The target was the preprotein translocase subunit SecB from Bradymonadales.

Target sequence: MDNDYLSPIQLIGTSLRELHFKFSEERGSFDLKELDYKLSLQGGVGIDEYDPNEAITTFRVEVEWVEGDGPFELRIEYAAIARQDGSLSREVFEKQCRLSIMSAILSYMRPMISRLMDEAGESFRLPLIDLRQLASSSSQSDDS

Starting minibinder: RILFTFEPIDIWFRSDGSYYVVIRIRTYTYDDDGDVEIIEIEFEEEVTVTYNPDDGTREVRRRIIRRTERRYRRRR

Computed backbone of the complex, before any changes:
Amino acid sequence: MDNDYLSPIQLIGTSLRELHFKFSEERGSFDLKELDYKLSLQGGVGIDEYDPNEAITTFRVEVEWVEGDGPFELRIEYAAIARQDGSLSREVFEKQCRLSIMSAILSYMRPMISRLMDEAGESFRLPLIDLRQLASSSSQSDDS
Amino acid sequence: RILFTFEPIDIWFRSDGSYYVVIRIRTYTYDDDGDVEIIEIEFEEEVTVTYNPDDGTREVRRRIIRRTERRYRRRR
Repeated sequence: MDNDYLSPIQLIGTSLRELHFKFSEERGSFDLKELDYKLSLQGGVGIDEYDPNEAITTFRVEVEWVEGDGPFELRIEYAAIARQDGSLSREVFEKQCRLSIMSAILSYMRPMISRLMDEAGESFRLPLIDLRQLASSSSQSDDS
Repeated sequence: RILFTFEPIDIWFRSDGSYYVVIRIRTYTYDDDGDVEIIEIEFEEEVTVTYNPDDGTREVRRRIIRRTERRYRRRR
């Protein structure tokens, strides 16, 4: 083993692909603890056609309020460029990007969303979501 | 560039602390011949969280509403 403490996959770049945030004019009348909302998460992994050791991972978050208007509108999409050292198969590299890199992107999104909420005077925070747990409930024989 | 995607994960958060999850996952597995096995899973689960205020513990109950799985193979 070359280096047991470093991941064979490293982030080499990140970028904000889309940000939509709009504050409601009626924001003061909302109690976030009393509102139902939908959180939509969408991810994707693209391995480079010419360099199989490079991949782009995207992750998108949207908030929707169940009963019409809420205190804000939020859509955000982040992308990360990941590179592996060549030790991983294509299948393993893609899987690691899905599980590990998307979690890293989420950790970048969280403080950004918190800062937006602070500027808007809102208490909303992105819930902590265990993507590994979600993936494991979809697989009965997956040994990850 | 080749993009592998999975369907959205939708989580409905209710004010009583429960939530409802719909997950759609597509997984690609490549063999030595370059053929692709595609596994599509649709998973729907309701999760109820109950707090015990006496000791601050949580009880989590899970109820799987629906899980479907499709497997198919695509040649290049």

All structures and effects described here were computed, not measured by experiment.

## Round 1: R1G+E7M+F43Y

Predicted affinity following R1G+E7M+F43Y increased greatly over the starting design. In the binder's first strand, Glu7 had only grazed target Leu41. Met7 lay against target Arg98 and Met102 and took over the backbone hydrogen bond to target Gly43 from binder Phe6. Binder Leu3 also paired with target Ile47, suggesting a shift in strand register.

Terminal Gly1, like the arginine before it, made little contact, and Tyr43 in the third strand lost the phenylalanine's contact with target Ser137. Methionine plausibly suited its greasy surroundings, but no mutation was tested alone. All three entered the current lead.

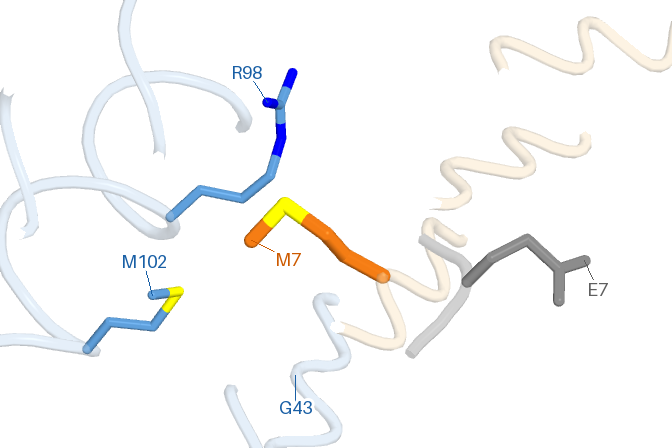
E7M near target Gly43, Arg98 and Met102, with the old side chain gray, the new one orange and target residues blue. These views use one predicted model apiece and draw its polar contacts as dashes; the text goes by what most predictions agree on, which may be fewer bonds.

## Round 2: F4Y

In simulations, the F4Y variant was predicted to bind about as favorably as the current lead. Binder Phe4 had rested on target Gly46, while Tyr4 only brushed Val45 and Gly46. The added hydroxyl found no steady partner, and the mutation was dropped.

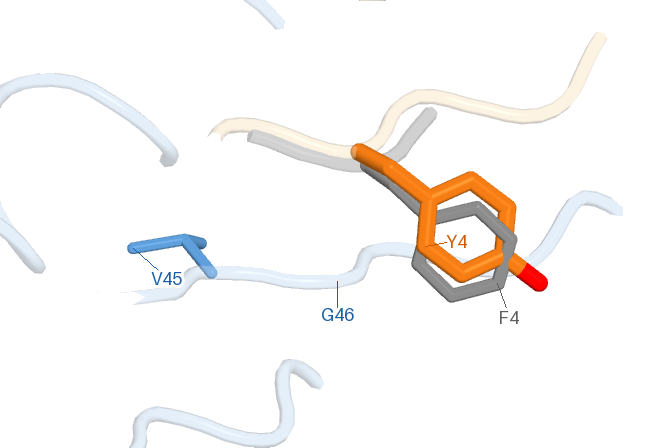
F4Y beside target Val45 and Gly46.

## Round 3: I9F

I9F reduced predicted binding relative to the current lead and was discarded. Phe9 kept the isoleucine's backbone bond and packing with target Leu41 and reached target Ile129 and Leu134. Elsewhere, binder Thr5, Phe13 and Val21 lost contact with target Glu94, Pro127 and Leu134, respectively. The ring may have been accommodated at its neighbors' expense.

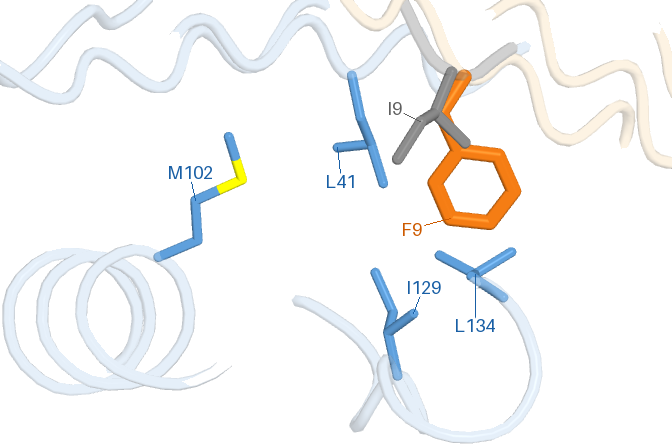
I9F among target Leu41, Met102, Ile129 and Leu134.

## Round 4: I9L

Judged against the current lead, I9L conferred diminished binding in the model. Leu9 held on to target Leu41 and added Leu134, but the binder lost Leu3's backbone bond to target Ile47, Asp10's salt bridge to Lys38 and Phe13's contact with Pro127. Since leucine and phenylalanine both fell short, isoleucine's beta-branched shape, which favors strands, may have mattered. Ile9 stayed.

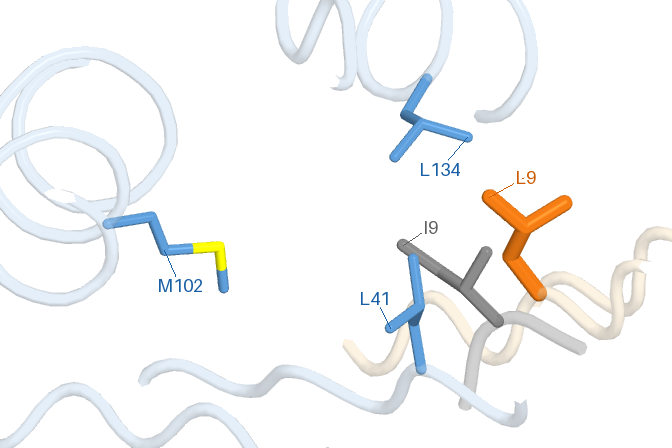
I9L among target Leu41, Met102 and Leu134.

## Round 5: P8D

The affinity prediction for P8D was an improvement over the current lead. Proline and aspartate alike barely reached target Leu41 and Gln42, so direct contacts did not explain it. Binder Ile9 gained target Leu134, while Met7 lost Arg98 and Val21 lost Leu134. Proline lacks a backbone NH and distorts strands, so removing it may have let this strand settle. P8D was carried forward.

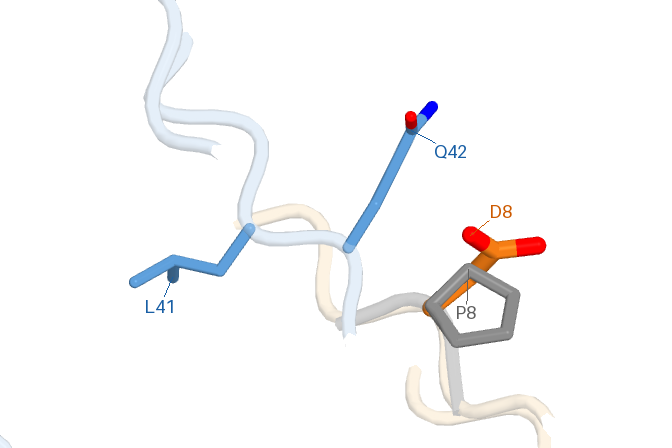
P8D next to target Leu41 and Gln42.

## Round 6: S15P

With S15P, the complex was predicted to be about as stable as the current lead's. In the loop after the binder's first strand, Ser15 had touched target Glu34 and made a backbone hydrogen bond to Asp36. Pro15 gave up that bond but lay along target Lys33 through Asp36, apparently an even trade. Serine was kept.

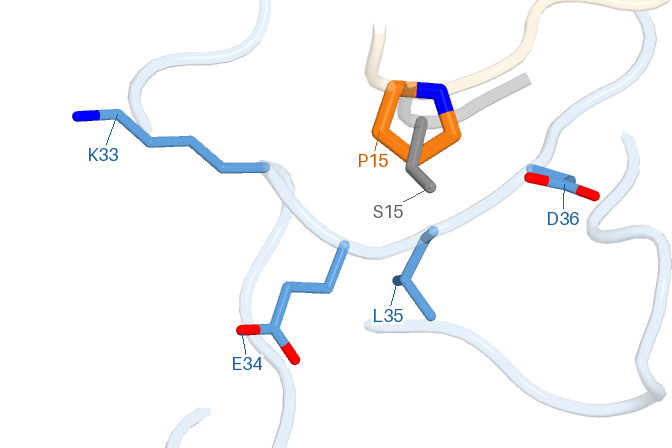
S15P alongside target Lys33, Glu34, Leu35 and Asp36.

## Round 7: L3E+I9Q+I11A

Computed affinity following L3E+I9Q+I11A fell far below that of the current lead. Binder Leu3 had paired with target Ile47 and nestled against Arg90, Glu91 and Glu94. Glu3 lost all of this and brought a like charge near Glu94. Gln9 kept target Leu41 but swapped Leu134 for Leu131, and Ala11 kept its backbone bond to target Leu39. Charge repulsion and lost hydrophobic bulk could both have contributed. None was kept.

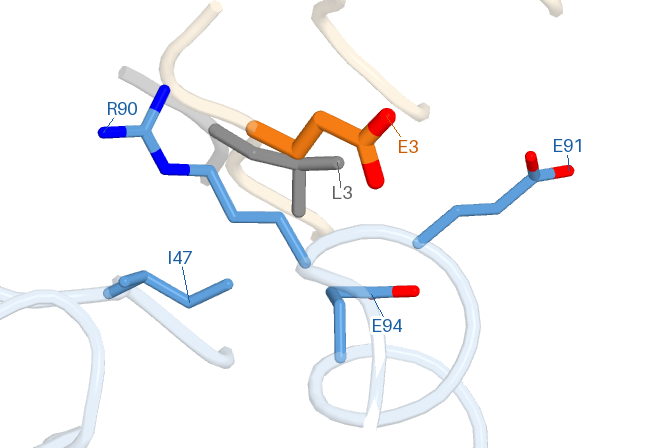
L3E near target Ile47, Arg90, Glu91 and Glu94.

## Round 8: M7F+I9K+I11E

In simulations, the M7F+I9K+I11E variant was predicted to bind far less favorably than the current lead. Phe7 retained target Met102 and added packing on Gln42, Gly43, Phe59 and Leu134. Lys9 lost Leu134, although all three binder positions kept their backbone bonds. Placing charges beside target Leu41 and Leu39 was a likely cost, but the ring's own effect could not be separated. The set was discarded.

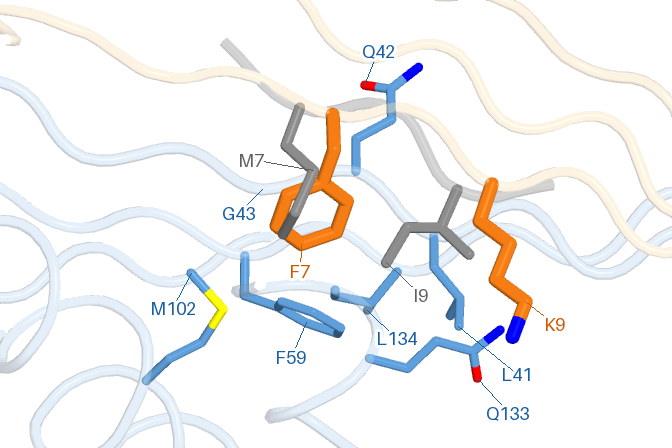
M7F and I9K with target residues including Leu41, Phe59, Met102 and Leu134.

## Round 9: F13E

F13E sharply reduced predicted binding relative to the current lead. Near the end of the binder's first strand, Phe13 had sat against target Tyr37, Leu39 and Pro127. Glu13 kept its backbone bond and contact with Tyr37 but lost the other two. This nonpolar patch appeared to need a large hydrophobic partner, and Phe13 stayed.

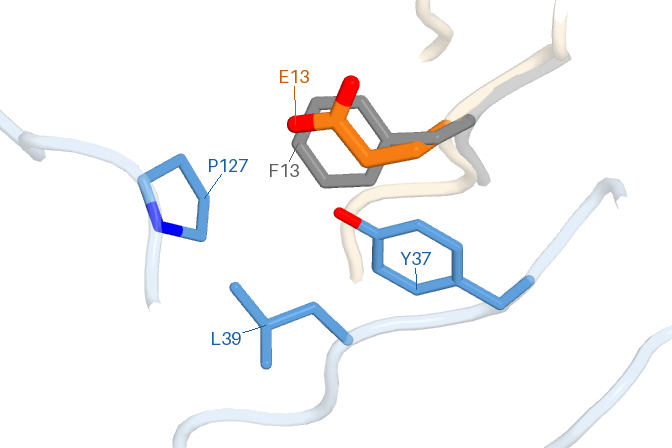
F13E facing target Tyr37, Leu39 and Pro127.

## Round 10: F4H+F6H+I41T

Judged against the current lead, F4H+F6H+I41T conferred essentially no change in modelled binding. Both histidines, like the phenylalanines they replaced, only skimmed the target strand between Gly43 and Gly46. In the binder's third strand, Thr41 lost the isoleucine's contact with target Ser138. These positions seemed to tolerate polar residues, though opposing effects could have cancelled. The lead was unchanged.

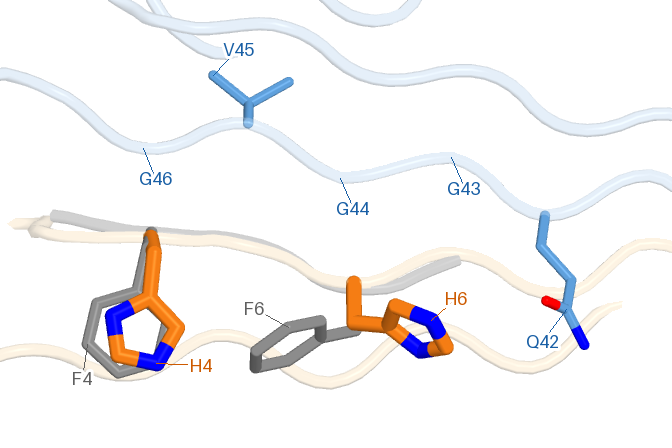
F4H and F6H along target Gln42 through Gly46.

## Round 11: I11H

The affinity prediction for I11H was a decline from the current lead. His11 preserved the backbone bond to target Leu39, and the only contact lost was a distant one, between binder Thr5 and target Glu94. The contacts explained little, but a polar ring may have suited the leucine-rich surroundings less well than isoleucine. Ile11 was retained.

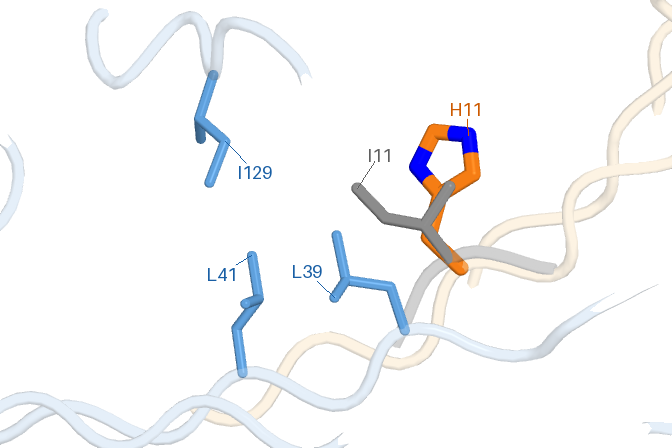
I11H near target Leu39, Leu41 and Ile129.

## Round 12: I9L+F13L+I23V

With I9L+F13L+I23V, the complex was predicted to be less stable than the current lead's. Leu9 matched the isoleucine's contacts, and Val23 in the binder's second strand still met target Leu134. Leu13 kept target Tyr37 and Leu39 but fell short of Pro127. I9L had already been unfavorable alone, so the decline could not be pinned on the lost ring. All three were dropped.

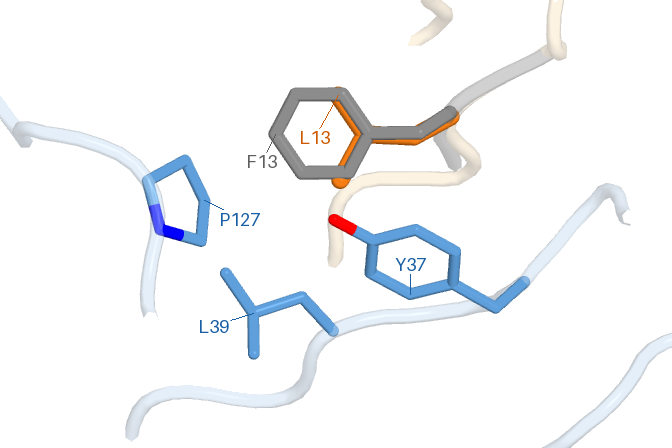
F13L facing target Tyr37, Leu39 and Pro127.

## Round 13: L3S

Predicted affinity following L3S was maintained at about the current lead's level. Ser3 shed the leucine's packing on target Ile47, Arg90, Glu91 and Glu94 but kept the backbone bond to Ile47. That packing therefore seemed dispensable, and any harm from Glu3 in round 7 more likely came from its charge or lost pairing. Leu3 stayed.

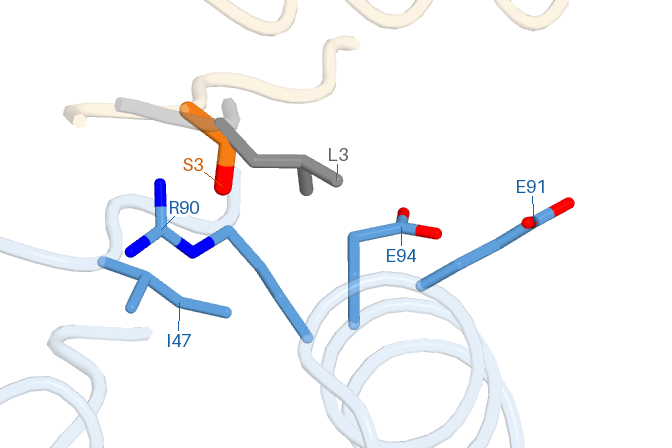
L3S near target Ile47, Arg90, Glu91 and Glu94.

## Round 14: F4I

In simulations, the F4I variant was predicted to bind more favorably than the current lead. Binder Phe4 had been only loosely in touch with target Val45 and Gly46, and Ile4 just grazed Val45, so contacts did not account for the gain. A beta-branched residue may have steadied the strand in a way the aromatic residues tried here did not. F4I joined the lead.

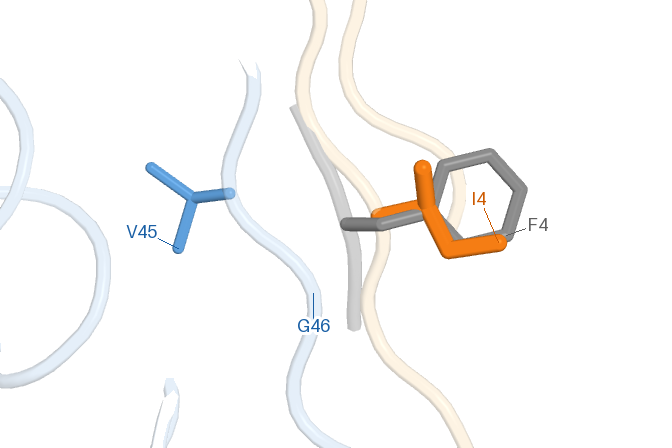
F4I beside target Val45 and Gly46.

## Round 15: I23V

I23V did essentially nothing to predicted binding relative to the current lead. The shorter Val23 withdrew from target Leu134 and only brushed Ser138. Binder Ile9 also covered Leu134, which perhaps made this contact redundant. The mutation was not kept.

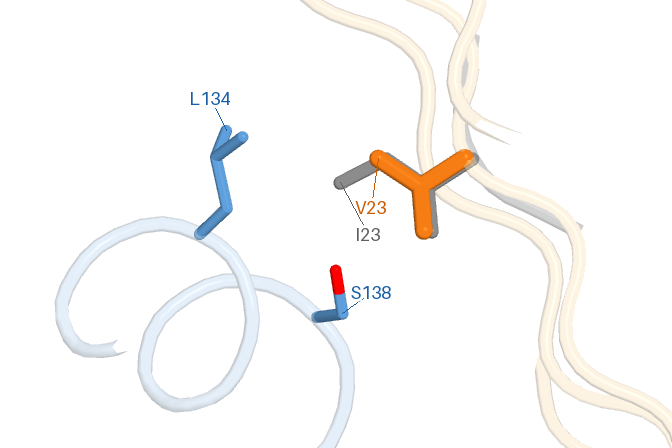
I23V near target Leu134 and Ser138.

## Round 16: S15P

Judged against the current lead, which now carried Ile4, S15P conferred no real change in computed binding. Pro15 spread over target Lys33, Glu34 and Leu35 but lost the serine's backbone bond to Asp36, from which binder Arg14 also pulled away. Gains and losses again seemed to balance, and Ser15 stayed.

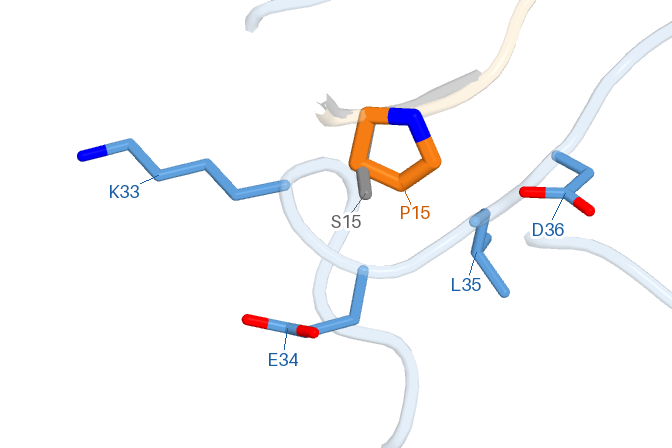
S15P alongside target Lys33, Glu34, Leu35 and Asp36.

## Final design

The best design came from round 14 and carried R1G+F4I+E7M+P8D+F43Y. It was predicted to bind far better than the starting design, with a confidently modelled interface.

Final sequence: GILITFMDIDIWFRSDGSYYVVIRIRTYTYDDDGDVEIIEIEYEEEVTVTYNPDDGTREVRRRIIRRTERRYRRRR

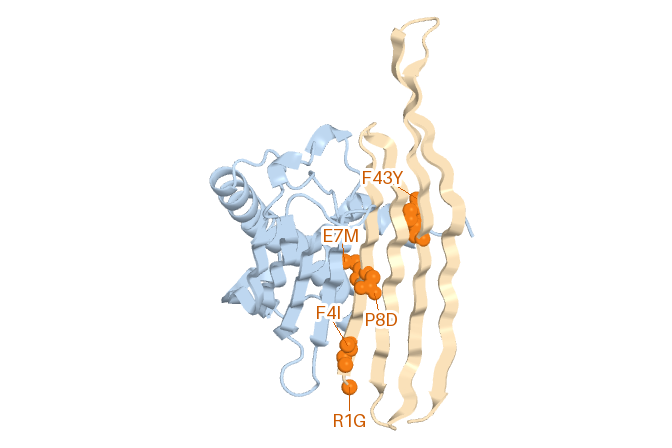
The final complex, with the target pale blue, the binder pale orange and side chains that differ from the start as orange spheres.

## What the target wants

The predictions favored a binder strand paired along the target's strand from Tyr37 to Ile47, with backbone hydrogen bonds from binder positions 3, 5, 7, 9, 11 and 13. Hydrophobic side chains appeared to carry the core: Met7 against target Arg98 and Met102, Ile9 against Leu41 and Leu134, Ile11 beside Leu39, and Phe13 on Tyr37, Leu39 and Pro127. Binder Asp10 added a salt bridge to target Lys38, though it was never varied.

Positions with little contact also mattered, with isoleucine favored at binder position 4 and aspartate over proline at 8. Positions 3, 15 and 23 tolerated serine, proline and valine, respectively. The predictions argued against polar or charged residues at 9, 11 and 13, against even leucine or phenylalanine at 9 and, less certainly, against an acid at 3 near target Glu94. Extra contacts alone did not reliably improve predicted binding.